# Editing a minibinder against an Aeromonas acetyltransferase

Our target is an acetyltransferase (GNAT) domain-containing protein from Aeromonas sp. RU39B.

Target sequence: MSMTLTFEEYFDPDLTLIRDFYEACFARYDADLTERVFVVKDGHWLIGALRIRHEEGYYHLCGLQLLPHYQQRGIGSCLLDFACKQLDNRPVLCQALPFERDFYLKVGFSLCQVSDMPEPLRSRLRQQQELGYQVEPLMREGGEPSHCTVVRQLVFQPV

Starting binder: MKITKERLEAMEKFLAFLNAVKAAKDDPDFIKEMEEAGEKYGVKDGKLKVTPEVLDNLEDFIKDMEKRYEELKKQYEQ

Every structure here is computed, and every effect on binding is judged from those models rather than measured.

## R7E and F61R

We begin with R7E and F61R. In the binder's first helix, Arg7 makes a salt bridge to target Glu8 and touches Val151. In its third, Phe61 rests against target Thr34, Arg36 and His54.

One would expect this mutant to bind more weakly than the start, which remains our working design. Glu7 now faces target Glu8, and Arg61, despite hydrogen bonding to the target backbone, sits near Arg36. Both edits bring like charges together, so either may be costly.

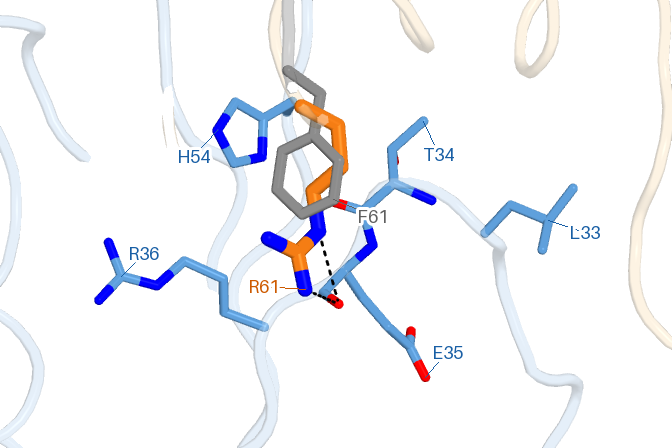
F61R near target Thr34, Arg36 and His54, with the old side chain gray, the new one orange and target residues blue. These views use one predicted model apiece and draw its polar contacts as dashes; the discussion ignores those that don't recur across predictions.

## V43Q and K44Y

Now to the binder's loop, with V43Q and K44Y. Val43 touches target Ala31, and Lys44 shares a backbone hydrogen bond with target Tyr29.

The pair is predicted to leave binding about unchanged, and we set it aside. Gln43 only grazes target Ala31, while Tyr44 brushes Arg19 and Tyr29. The original contacts may be worth little, or a new backbone bond from binder Met1 to target Val151 may compensate.

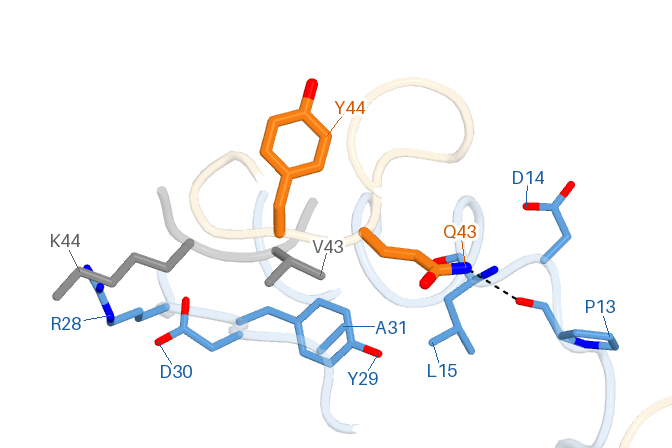
K44Y and V43Q beside target Tyr29, Asp30 and Ala31.

## R7Q and M11A

R7Q revisits the arginine paired with target Glu8, while M11A shortens a first-helix residue lying against target Phe11.

According to the prediction, these edits make the binder better at holding the target, and this becomes the working design. Gln7 hydrogen bonds to target Glu8, and Ala11 still reaches Phe11. Elsewhere, binder Leu18 gains contact with target Leu33. Perhaps smaller side chains let the helix settle more comfortably, though we cannot separate their effects.

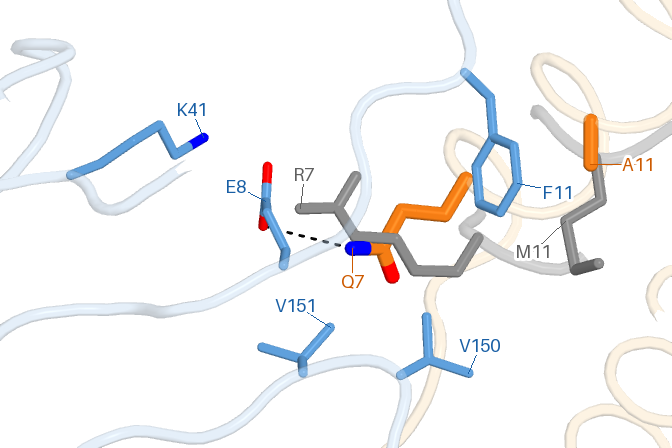
R7Q and M11A with target Glu8, Phe11 and Val151.

## V54I and F61M

Consider V54I and F61M, both in the third helix. Val54 touches target Leu33, and Phe61 covers target Thr34, Glu35, Arg36 and His54.

We would expect far weaker binding than with the working design, so both edits are dropped. No reliable pose emerges, leaving no contacts to interpret. Flexible methionine may be a poor substitute for a flat ring, or the larger isoleucine may crowd its neighbors.

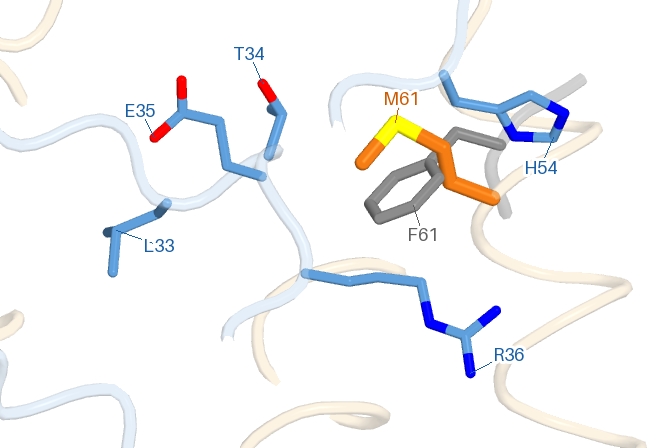
F61M with target Thr34, Glu35, Arg36 and His54.

## L18F and M65K

L18F enlarges a first-helix residue touching target Leu33. M65K puts a charge in the third helix, where methionine lies against target Phe11 and Arg36.

Together they are predicted to weaken binding greatly, and neither stays. The model cannot place this binder with confidence. Plausibly, lysine is unwelcome beside the target's positive Arg36, or phenylalanine fits badly where leucine sat.

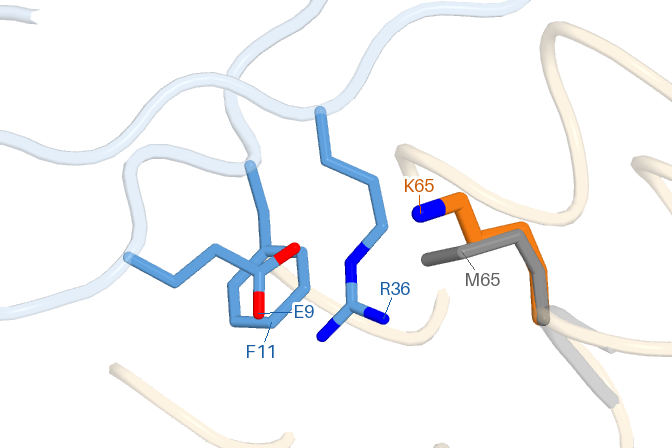
M65K, laid onto the earlier pose, near target Glu9, Phe11 and Arg36.

## V43P and L58H

Next come V43P and L58H. In the working design, loop residue Val43 touches target Tyr29, and third-helix Leu58 touches target Leu33.

The prediction makes this mutant much worse at holding the target, so we discard it. Its pose is uncertain. Proline restricts the backbone and histidine brings polarity to a greasy contact, either of which could disturb the fit.

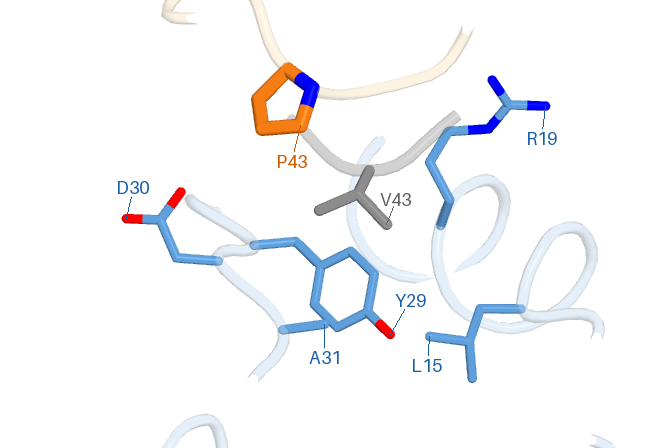
V43P, laid onto the earlier pose, near target Tyr29, Asp30 and Ala31.

## I3L and L18N

I3L changes the branching of a residue near the binder's N terminus that touches target Val150. L18N replaces the leucine against target Leu33 with a polar amide.

One would expect this mutant to bind far more weakly than the working design, which stands. Again there is no trustworthy pose. Since both phenylalanine and asparagine appear in such mutants, position 18 may need leucine's shape and hydrophobicity, but the partner edits could be responsible.

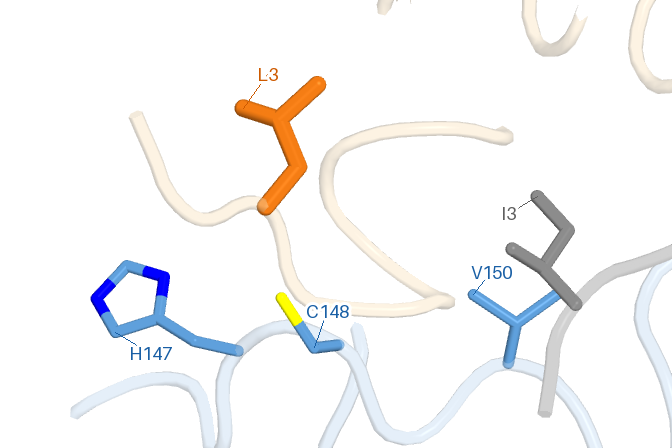
I3L, laid onto the earlier pose, near target His147, Cys148 and Val150.

## F14R and E71M

Take F14R and E71M. First-helix Phe14 only skims target Phe11, Pro13, Leu33 and Glu35, while third-helix Glu71 hydrogen bonds to target His147.

These edits are predicted to strengthen binding, and both enter the working design. Arg14 lies against target Pro13 and hydrogen bonds to the backbone of Leu33 and Glu35. Binder Lys13 also gains a salt bridge to target Asp12. Met71 makes no consistent contact, so arginine, reaching backbone oxygens that phenylalanine cannot hydrogen bond to, is the likelier contributor.

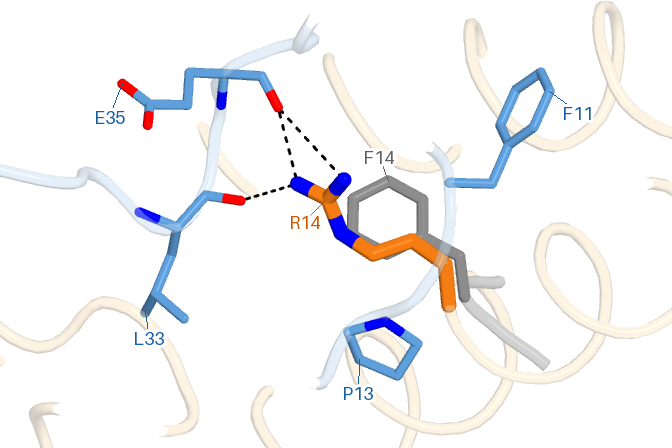
F14R among target Phe11, Pro13, Leu33 and Glu35.

## I3M and K13W

With I3M and K13W, we change the isoleucine on target Val150 and the first-helix lysine that pairs with target Asp12 and touches Pro13.

According to the prediction, the binder becomes worse at holding the target, and we keep the working design. Met3 and Trp13 still touch target Val150 and Pro13 respectively, but tryptophan cannot make the salt bridge. Binder Met1 also loses its backbone bond to target Val151. Either loss might contribute.

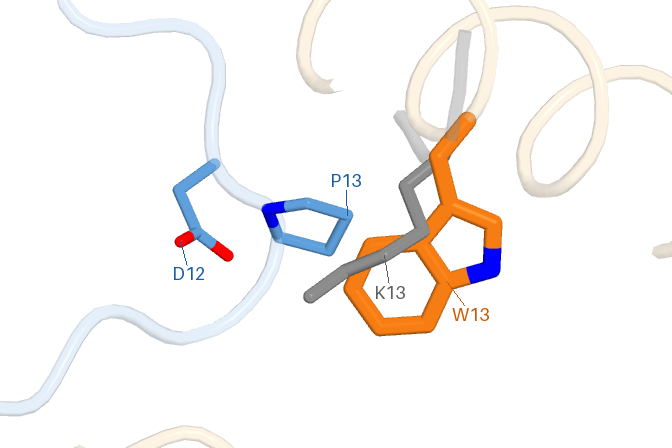
K13W beside target Asp12 and Pro13.

## I31Q and D60E

I31Q alters a second-helix residue with no regular target contact. D60E lengthens a third-helix acid that hydrogen bonds to target His54 and forms a salt bridge with Arg90.

We would expect tighter binding than with the working design, and this mutant takes its place. Gln31 stays off the interface. Glu60 keeps the salt bridge and now rests against target His54. The pose shifts, bringing binder Arg14 onto target Phe11, with a backbone hydrogen bond, and binder Val43 onto target Pro13. The longer acid may permit that shift, although Gln31 could act indirectly.

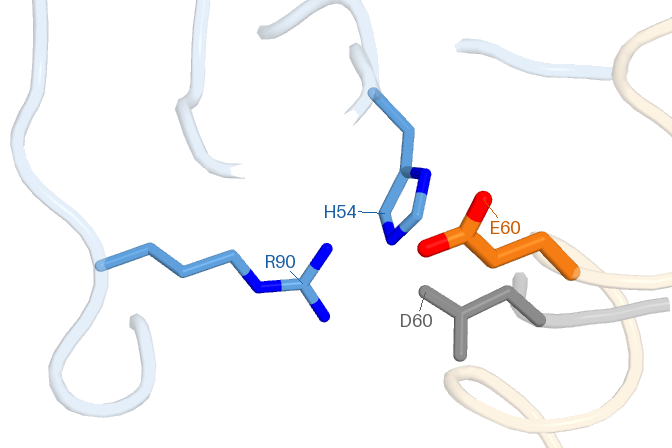
D60E with target His54 and Arg90.

## K25R and L48Q

K25R swaps positive residues at a first-helix position with no steady hold on the target. L48Q changes a loop leucine touching target Leu33.

Predicted binding is essentially unchanged, so the working design stays. Arg25 finds no lasting partner, and Gln48 still touches target Leu33. That contact apparently tolerates a polar side chain.

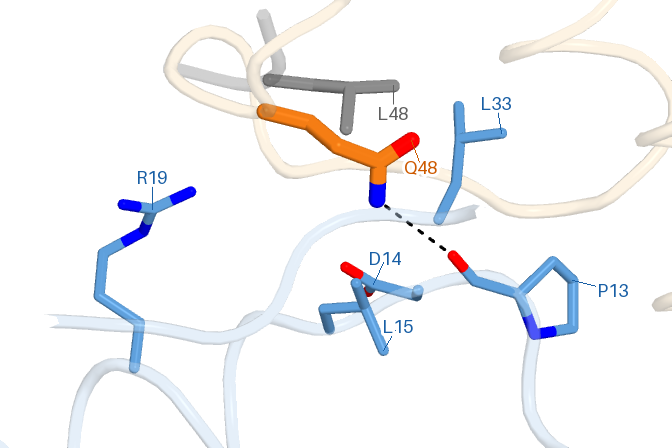
L48Q near target Pro13, Arg19 and Leu33.

## V43H and F61Y

V43H replaces the loop valine now on target Pro13. F61Y adds a hydroxyl to the ring covering target Thr34, Glu35, Arg36 and His54.

In the prediction, this mutant is far worse at holding the target, and we leave it behind. His43 bonds to the backbone of target Pro13 and touches Leu15, but Tyr61 retains only Thr34. Binder Asp64 loses its salt bridge to target Arg90, and binder Met65 leaves target Arg36. The hydroxyl may not fit here, though His43 could share the blame.

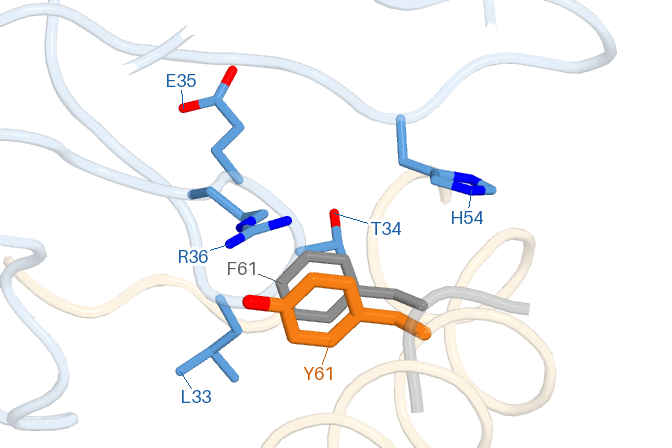
F61Y with target Thr34, Arg36 and His54.

## R14W and V43H

Now V43H, again replacing the valine on target Pro13, comes with R14W. Arg14 touches target Phe11 and Pro13 and bonds to the backbone of Phe11, Leu33 and Glu35.

One would expect weaker binding than with the working design, so neither edit is kept. Trp14 preserves the packing but loses the hydrogen bonds, which suggests that bulk alone is insufficient. His43 moves to target Leu15, and binder Asp45 loses its salt bridge to target Arg19.

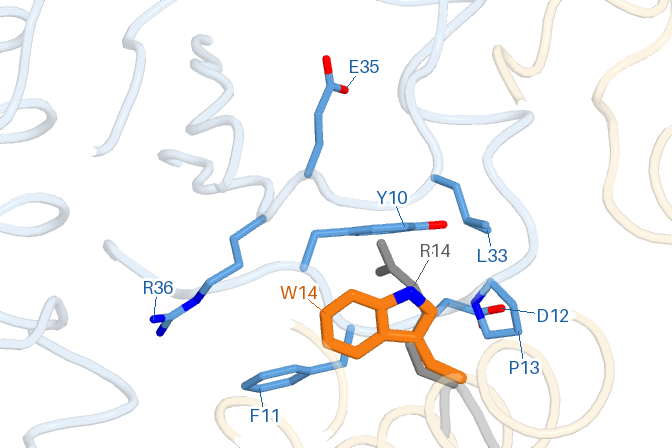
R14W among target Phe11, Pro13, Leu33 and Glu35.

## R14K and V43K

R14K and V43K put lysine at those same positions, replacing the arginine that grips the target backbone and the valine on target Pro13.

The pair is predicted to weaken binding sharply and is dropped. Lys14 bonds only to the backbone of target Glu35. Lys43 finds target Asp30, but the binder's salt bridges to Asp12 and Arg19 disappear. Charge alone probably cannot replace arginine's broad, hydrogen-bonding tip, although the loop edit may hurt too.

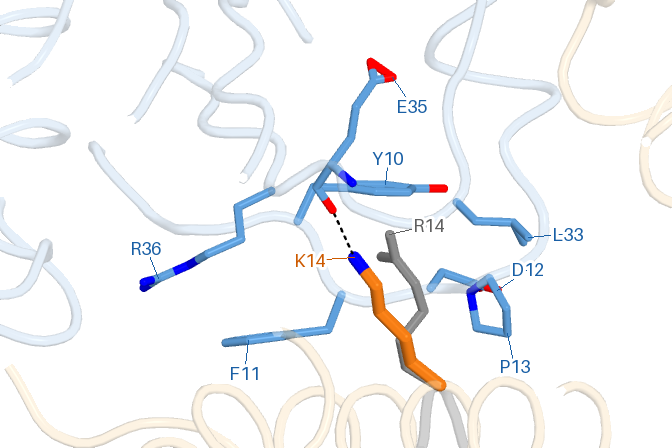
R14K among target Phe11, Pro13, Leu33 and Glu35.

## L48K and D64L

L48K changes the loop leucine on target Leu33. D64L removes a third-helix acid that bonds to target His54 and pairs with Arg90, while sitting near negative Asp88.

According to the prediction, the binder is no better or worse at holding the target, and we carry neither edit forward. Lys48 makes no stable contact, and Leu64 only brushes the target. Relief from repulsion, along with new backbone bonds from binder Lys44 to target Pro13 and Leu15, may offset the losses.

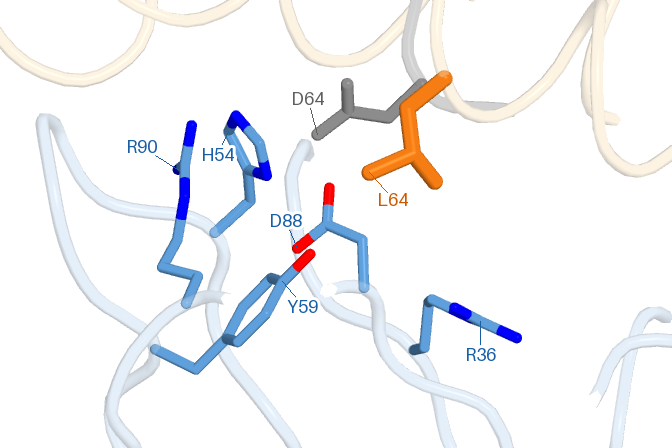
D64L near target His54, Asp88 and Arg90.

## K47Y and M71S

Here we have K47Y and M71S. Loop residue Lys47 lies against target Arg19, and third-helix Met71 now touches target His147.

We would expect binding about as tight as with the working design, which we retain. Neither new residue keeps a steady contact, and binder Asp45 loses its salt bridge to target Arg19. These interactions seem to contribute little.

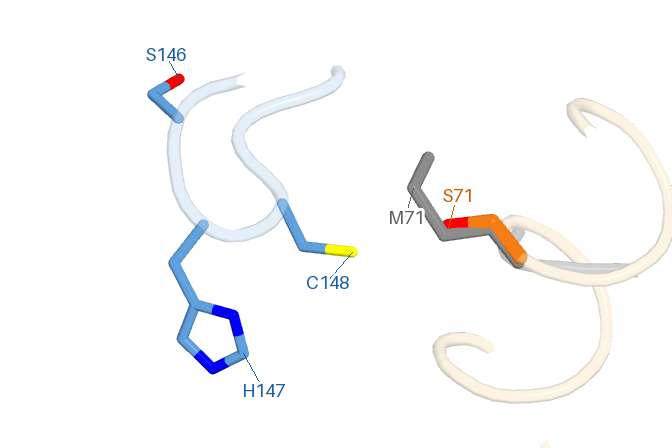
M71S near target Ser146, His147 and Cys148.

## N57T and L58M

N57T and L58M change neighbors in the third helix. Asn57 rests against target Thr34, which Leu58 only grazes.

These edits are predicted to weaken binding, so the working design stands. Thr57 keeps its contact, and Met58 brushes target Leu33 and Thr34, so local contacts explain little. Farther away, binder Arg14 loses target Phe11 and binder Val43 loses target Pro13, suggesting a less favorable seating.

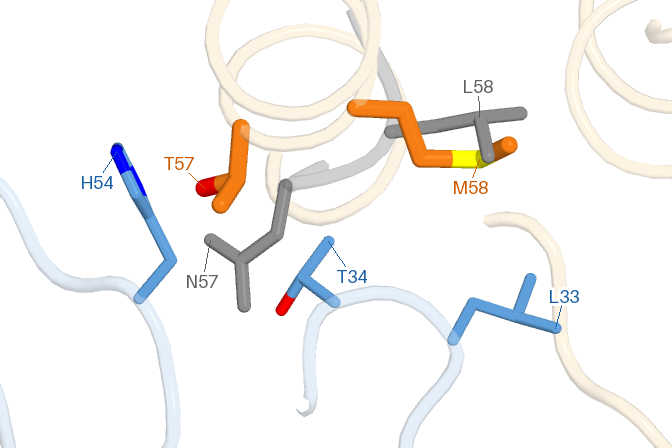
N57T and L58M near target Leu33, Thr34 and His54.

## The resulting design

Our best design carries R7Q, M11A, F14R, I31Q, D60E and E71M. It is predicted to bind far better than the start, with a confidently modelled interface.

Final binder: MKITKEQLEAAEKRLAFLNAVKAAKDDPDFQKEMEEAGEKYGVKDGKLKVTPEVLDNLEEFIKDMEKRYEMLKKQYEQ

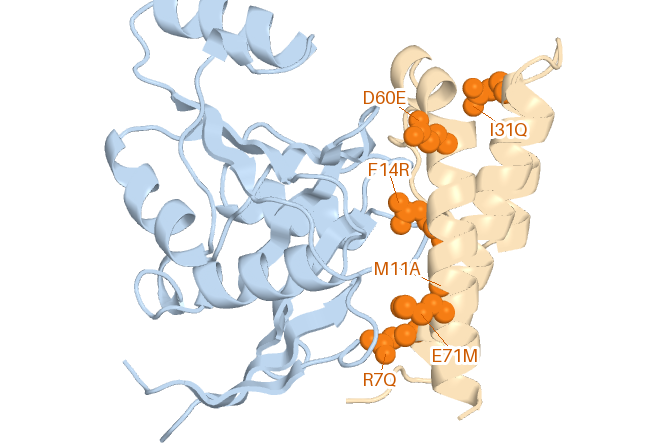
The final complex, with the target pale blue, the binder pale orange and side chains that differ from the start as orange spheres.

## What this target wants

Because the edits come in pairs, our lessons about single positions are inferences. Along the binder's first helix, the predictions favor glutamine at 7 for target Glu8, a small alanine at 11 against Phe11, lysine at 13 for Asp12, and leucine at 18 against Leu33. They particularly favor arginine at 14, where it hydrogen bonds to the target backbone in a way that neither lysine nor tryptophan matches.

In the third helix, they favor phenylalanine at 61 across target Thr34, Glu35, Arg36 and His54, glutamate at 60 for Arg90, and uncharged methionine at 65 against Phe11 and Arg36. Binder Ile3, Val43 and Leu58 look safest left alone, while positions 25, 47, 48, 64 and 71 appear more forgiving.

The predictions argue against adding negative charge opposite target Glu8 or positive charge beside target Arg36. They also warn against trusting conservative swaps at binder positions 14 and 61, where even a close chemical relative comes with a large predicted loss.